Designing a minibinder against a ParB-like protein

The target is a ParB-like catalytic effector domain-containing protein from the Parcubacteria group.

Target sequence: MNLSIAEFRKNTGITDERILPVEGQIVPLRLLSGMDVKIVSVSMMPEEYLKKMLAGVTLVDSPNIHPYANAAVVIDRVAPFSLRVIQTFVLRRKLVEFLERFDNVFQGFHVSHGIAKKMPMIVVGEGPDQQFYVSHYLPPIVEKGPQGTYLLDGQHRCFMCGRVGTTIEAVKIIGVSMPPRAELLSWDQTDLVDEKPELRVIGGDPYLFRDLDRVGVDG

Starting binder sequence: LEFNEKQYLPYKGEYQQVYKDILKIIDEAKNEEEEKKMVRELLKGLKKLIRRAKKEGNEYALATLRFLLKLTKVLFPEMADEIDKILKKYFG

The predicted pose of the binder on its target:
């Protein structure tokens, strides 16, 4: 993500002069929560910033292919158990660790506007070296493509919300022409487990893996 | 209900301990019977926190503790009936 300082500030609304928007300082949220940083800002992610970030997503093995370059992006509430999924499992430990991390980042995010209602956010941490680190929170990511509508990222969050009977905010990527990386499953084909199963997906095609390193929340 | 730092901070360490206790149950329980026993101890602790929050009128803490009960129910479905009784008793 190569933005000028002016474009970064316009797209994010972050005007603090100590915060420098360099691509090398954008870190995954899970790494930010494990770093020795103080969270100094949590702000709404502008719609244009989100669209540019998703349009820049590539395939893992084909960095010149951008599956979302011409797709529409919307934020919408979904019924989690109405979505198809890719993974055969939900890890009990990962669900807890993910929720603990988000509580630490958002200082009690799980009340009223918690996991079910959290919008795309920009998170800024200040390290002991007086450097600033930028991270992103995205709601679950849903793809709508030729083989159906499915959950690309956020299976653990959607499991939690579905089991307690609530809807969840999702980032919907609409008009995706590329097929999913694996067979689409229903929730009755997934299990709550304590160890990753040998068969994590059905009919997986690694050539179709989306590179979510900088956009996915990994849960 | 929006984030309320003054109502959040007095319970922050308690929430952190609840997550640690849940992870301990997941990691250390050897069978379903031991798991239920450990979850019952967790629920005793959660009930104490709920009674404290009700006495103090801390609505933010009550909402957070209600969520932690629901999380416990999702993680340990064999305890669902007991957790539902607690939810009904304290939250309706």

Every structure and effect on binding described here is computed, not measured.

1. What happens with glutamate in place of Thr64, in the binder's third helix? Predicted affinity increases, and this candidate becomes the incumbent. Threonine packed against target His110, whereas glutamate sits near the like-charged target Asp103, and binder Leu75 loses touch with target Leu95. These contacts do not explain the gain.

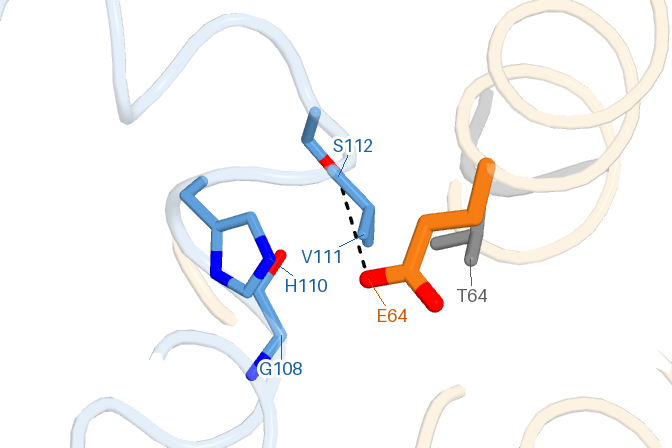
Glutamate in place of Thr64 near target His110 and Val111, with the old side chain gray, the new one orange and target residues blue. In every panel, a dashed line is a polar contact in that particular model; the text goes by what most predictions agree on, which may be fewer bonds.

2. How does the binder fare with methionine in place of Phe67, in the third helix, and leucine in place of Phe76, just beyond it? Predicted affinity decreases sharply, so the incumbent stays. Phe67 lay against target Leu99, Val111 and Met160, while methionine shifts to Ser112 and Val164. Leu76 only grazes target Arg92, where phenylalanine packed. Losing a ring from the hydrophobic patch is a plausible cause, but neither mutation is isolated.

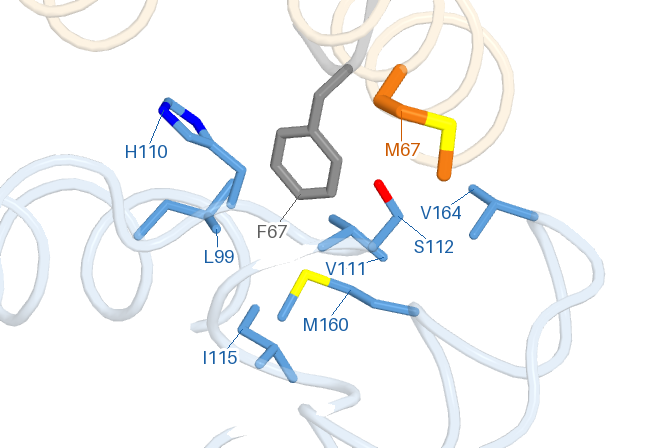
Methionine in place of Phe67, with target Leu99, Val111, Ser112, Met160 and Val164.

3. What follows from phenylalanine in place of Tyr19, in the first helix, and glutamate in place of Leu75, in the third? The candidate underperforms badly in silico and is dropped. Phe19 keeps target Leu99 and Glu100 and adds Val96 and Asp103. Glu75 retains the backbone hydrogen bond to target Arg92 but puts a charge against hydrophobic Leu95 and Val96. That mismatch may be costly, though the mutations come together.

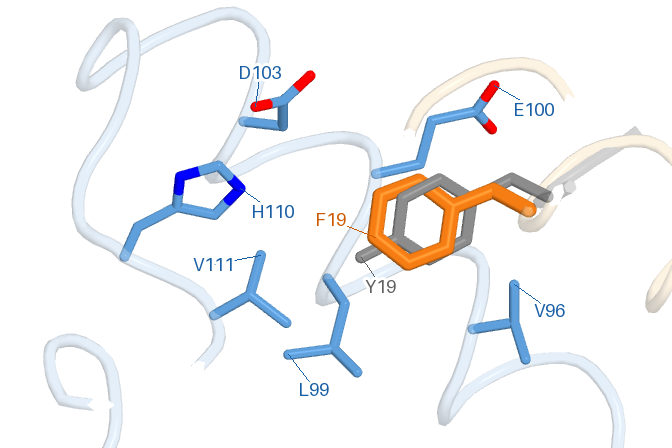
Phenylalanine in place of Tyr19, with target Val96, Leu99, Glu100 and Asp103.

4. What about leucine in place of Glu64 and tryptophan in place of Phe76? Predicted affinity holds about steady, and the incumbent remains. Leu64 removes the like-charge pairing with target Asp103 and rests on Gly108 and Val111. Trp76, despite its size, makes only faint contact with target Arg92. The two effects could be small or could cancel.

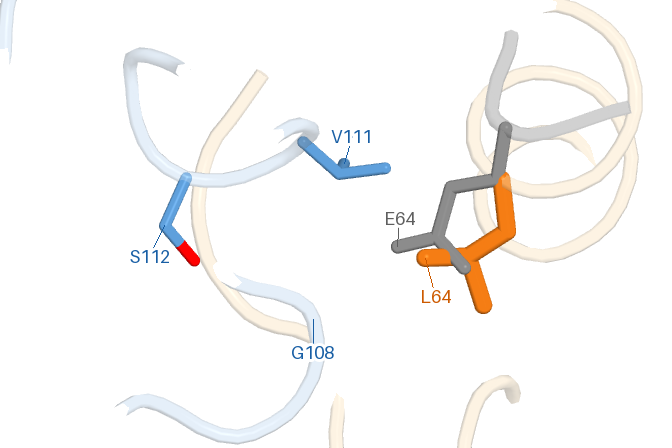
Leucine in place of Glu64, with target Gly108, Val111 and Ser112.

5. Does phenylalanine in place of Leu23, in the first helix, make a difference? The candidate performs much like the incumbent in silico and is not kept. The ring covers target Arg93 and Val96, as leucine did, and also reaches Glu97. Extra hydrophobic bulk beside a charged residue apparently adds little.

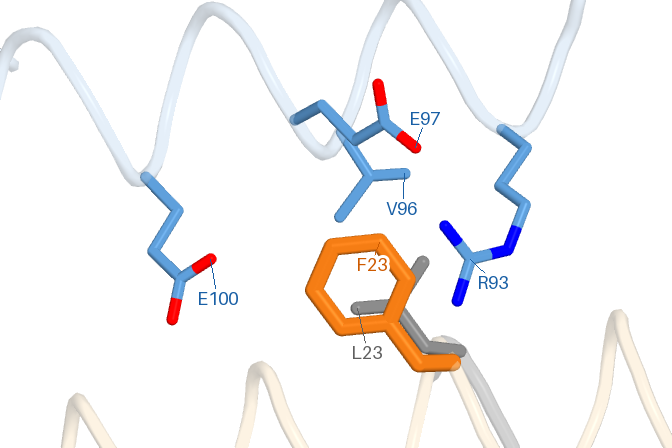
Phenylalanine in place of Leu23, with target Arg93, Val96 and Glu97.

6. What comes of tyrosine in place of Ile22, in the first helix, and phenylalanine in place of Leu71, in the third? The pair outperforms the incumbent in silico, and both mutations carry forward. Tyr22 lies on target Val96, as isoleucine did. Phe71 keeps leucine's contacts with target Leu95, Leu99 and Met160 and extends to Val96. Elsewhere, binder Tyr15 meets target Phe109, and binder Tyr19 hydrogen-bonds to target Asp103. Larger rings may fill the hydrophobic surface better, but neither can be credited alone.

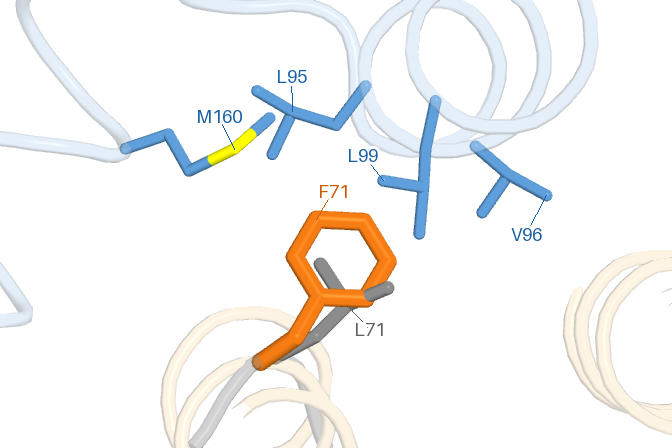
Phenylalanine in place of Leu71, with target Leu95, Val96, Leu99 and Met160.

7. How do asparagine in place of Leu9 and phenylalanine in place of Leu23, both in the first helix, affect the new incumbent? Predicted affinity hardly moves, and neither is adopted. Leu9 had no lasting target contact, and asparagine merely brushes Gln107. Phe23 again adds target Glu97. Binder Tyr8 and Glu64 lose hydrogen bonds to target Asp103 and the His110 backbone, respectively, and binder Tyr15 leaves target Phe109, without evident cost.

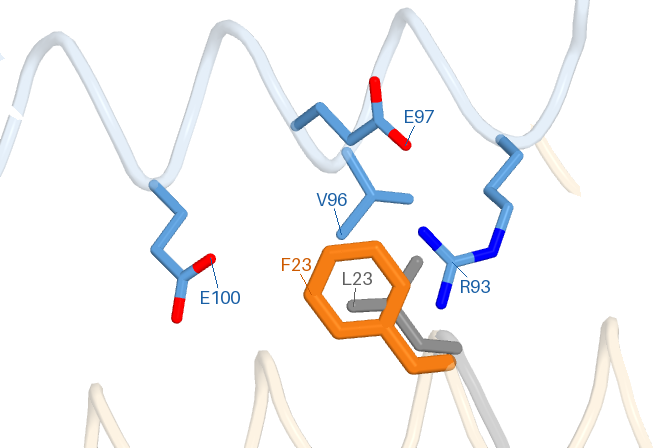
Phenylalanine in place of Leu23, beside target Arg93, Val96, Glu97 and Glu100.

8. And phenylalanine in place of Leu23 by itself, on this incumbent? The result is a near tie in silico, so leucine stays. The ring again adds target Glu97 to Arg93 and Val96, and binder Ile26 now touches target Arg93. A wider footprint need not raise predicted affinity.

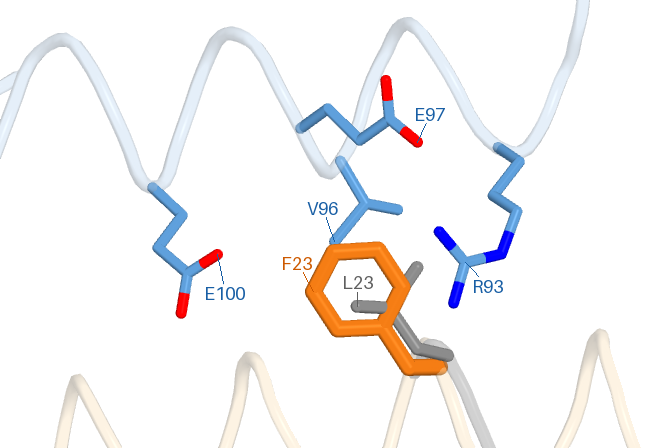
Phenylalanine in place of Leu23, shown with target Arg93, Val96 and Glu97.

9. What results from arginine in place of Gln16 and glutamate in place of Leu23, both in the first helix? Predicted affinity is essentially unchanged, and the incumbent stands. Arg16 keeps glutamine's hydrogen bond to target Asn104 and adds a salt bridge with Asp103. Glu23 preserves leucine's packing and forms a salt bridge with target Arg93, but also approaches Glu100. Repulsion and the cost of shedding water may offset the attractions.

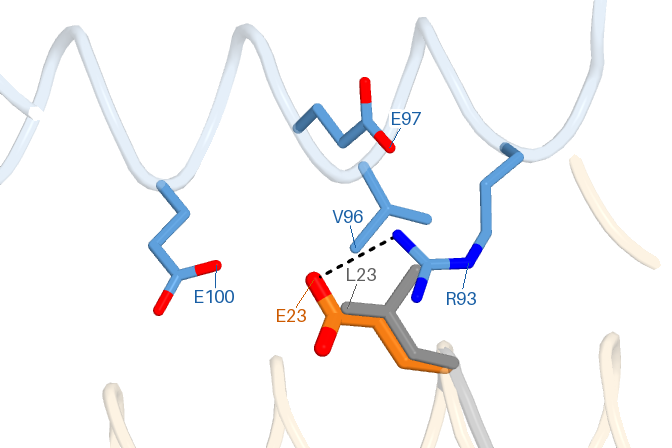
Glutamate in place of Leu23, with target Arg93, Val96, Glu97 and Glu100.

10. What does phenylalanine in place of Tyr19 do alone? It leaves predicted affinity about level and is not retained. Without the hydroxyl, the hydrogen bond to target Asp103 disappears, but the ring still lies on Leu99, Glu100 and Asp103 and gains Phe109. The bond seems dispensable. This also points toward Glu75 as the liability in candidate 3, although the incumbent has since changed.

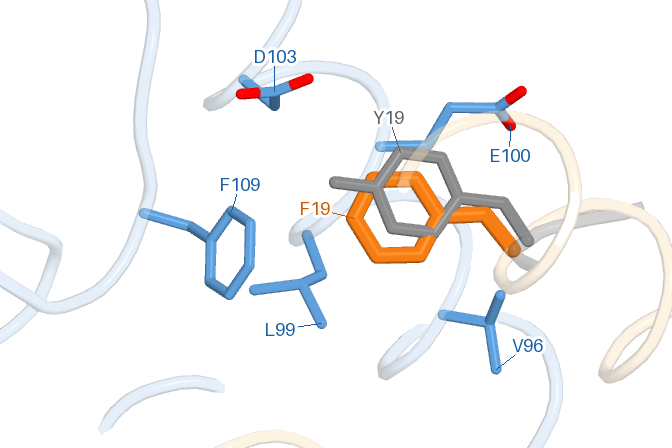
Phenylalanine in place of Tyr19, with target Leu99, Glu100, Asp103 and Phe109.

11. Where do asparagine in place of Tyr15, in the first helix, and leucine in place of Phe67 leave the binder? It underperforms the incumbent in silico, and both mutations are discarded. Tyr15 rested on target Phe109, while asparagine finds no stable partner. Phe67 packed against target Phe109, His110 and Met160, but leucine only skims His110 and Val111. Binder Gln16, Tyr19 and Glu64 also lose hydrogen bonds to the target. Together with candidate 2, this suggests a need for the ring at 67, without isolating it.

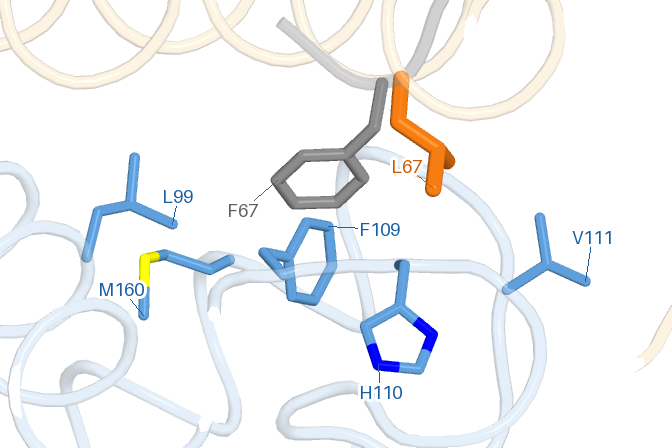
Leucine in place of Phe67, with target Phe109, His110, Val111 and Met160.

12. What is the effect of valine in place of Leu23 and arginine in place of Val74, in the third helix? Predicted affinity stays roughly where it was, and the incumbent is kept. The smaller Val23 still reaches target Arg93 and Val96. Arg74 gives up valine's contact with target Arg163 but keeps Phe159 and hydrogen-bonds to its backbone. Binder Lys70 now sits near the like-charged target Arg163, which may offset any gain.

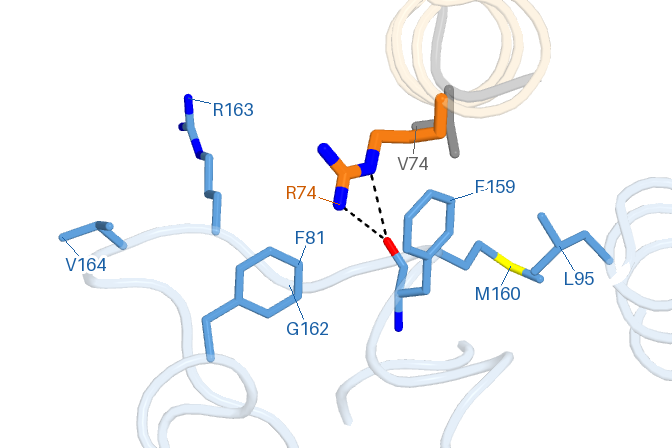
Arginine in place of Val74, with target Phe159, Met160 and Arg163.

13. How does a candidate with phenylalanine in place of Tyr22 and isoleucine in place of Leu75 compare? It roughly matches the incumbent in silico and does not replace it. Phe22 still rests on target Val96, suggesting that the hydroxyl matters little. Ile75 loses target Val96 but keeps Leu95, Arg92 and the backbone hydrogen bond. Unlike glutamate, it preserves this position's hydrophobic character.

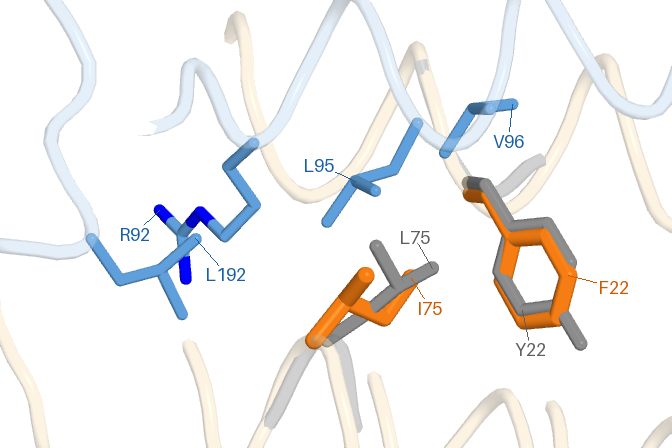
Isoleucine in place of Leu75 and phenylalanine in place of Tyr22, with target Arg92, Leu95 and Val96.

14. What changes with histidine in place of Tyr19? Predicted affinity shows no clear shift, so tyrosine remains. The smaller ring keeps target Leu99 and Glu100 but loses Asp103, and binder Gln16 no longer hydrogen-bonds to target Asn104. As with phenylalanine, packing on Leu99 and Glu100 appears to suffice.

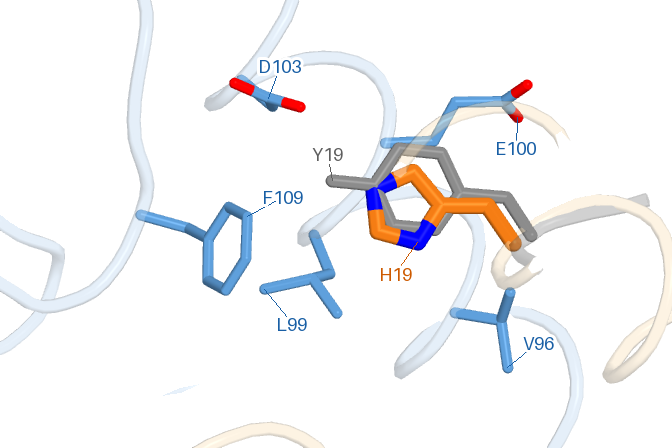
Histidine in place of Tyr19, with target Leu99, Glu100 and Asp103.

15. What do phenylalanine in place of Leu23 and serine in place of Glu64 produce? The candidate is on a par with the incumbent in silico and is set aside. Phe23 adds target Glu97 as before. In this incumbent, Glu64 packs along target Phe109, His110 and Val111 and hydrogen-bonds to their backbone, whereas the short serine scarcely reaches His110. Since Phe23 alone is neutral, those bonds seem not to be essential.

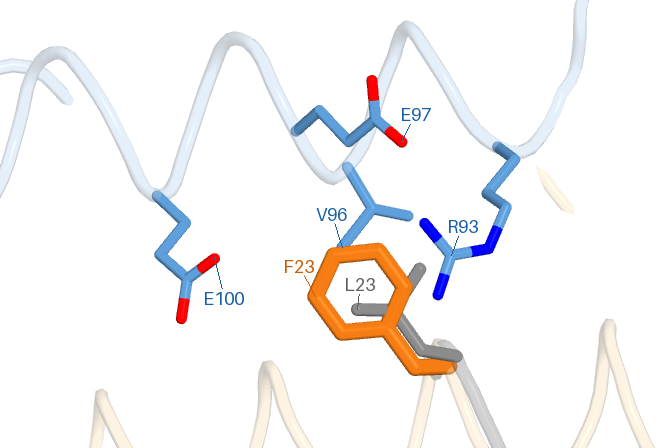
Phenylalanine in place of Leu23, next to target Arg93, Val96, Glu97 and Glu100.

The best design overall is candidate 6, with tyrosine in place of Ile22, glutamate in place of Thr64 and phenylalanine in place of Leu71. It outperforms the starting binder in silico, and its interface is predicted with confidence.

Final binder sequence: LEFNEKQYLPYKGEYQQVYKDYLKIIDEAKNEEEEKKMVRELLKGLKKLIRRAKKEGNEYALAELRFLLKFTKVLFPEMADEIDKILKKYFG

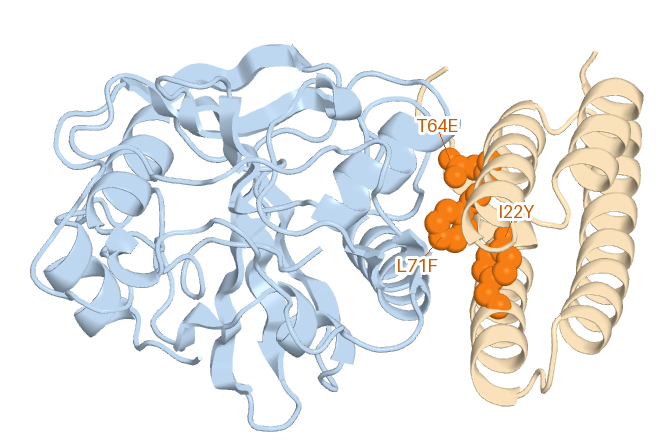
The final complex, with the target pale blue, the binder pale orange and side chains that differ from the start as orange spheres.

Against this target, the predictions favor hydrophobic coverage of Leu95, Val96, Leu99, Phe109 and Met160. On the binder, that means phenylalanine at 67 and 71, an aromatic ring at 22, and leucine or isoleucine at 75, although these preferences all come from paired mutations. Glutamate at 64 is favored over threonine, but leucine and serine are tolerated in the pairs tried. Binder Asp27 and Glu35 form salt bridges with target Arg93 and Arg92, respectively, though their importance is untested.

Binder position 19 accepts tyrosine, phenylalanine or histidine, and 23 accepts varied sizes and even a charge. Added salt bridges or hydrogen bonds from positions 16, 23 and 74 bring no clear predicted gain. The changes to avoid are a negative charge at 75 and loss of the ring at 67, with similar caution about asparagine at 15 and leucine at 76, which accompany the replacements of Phe67.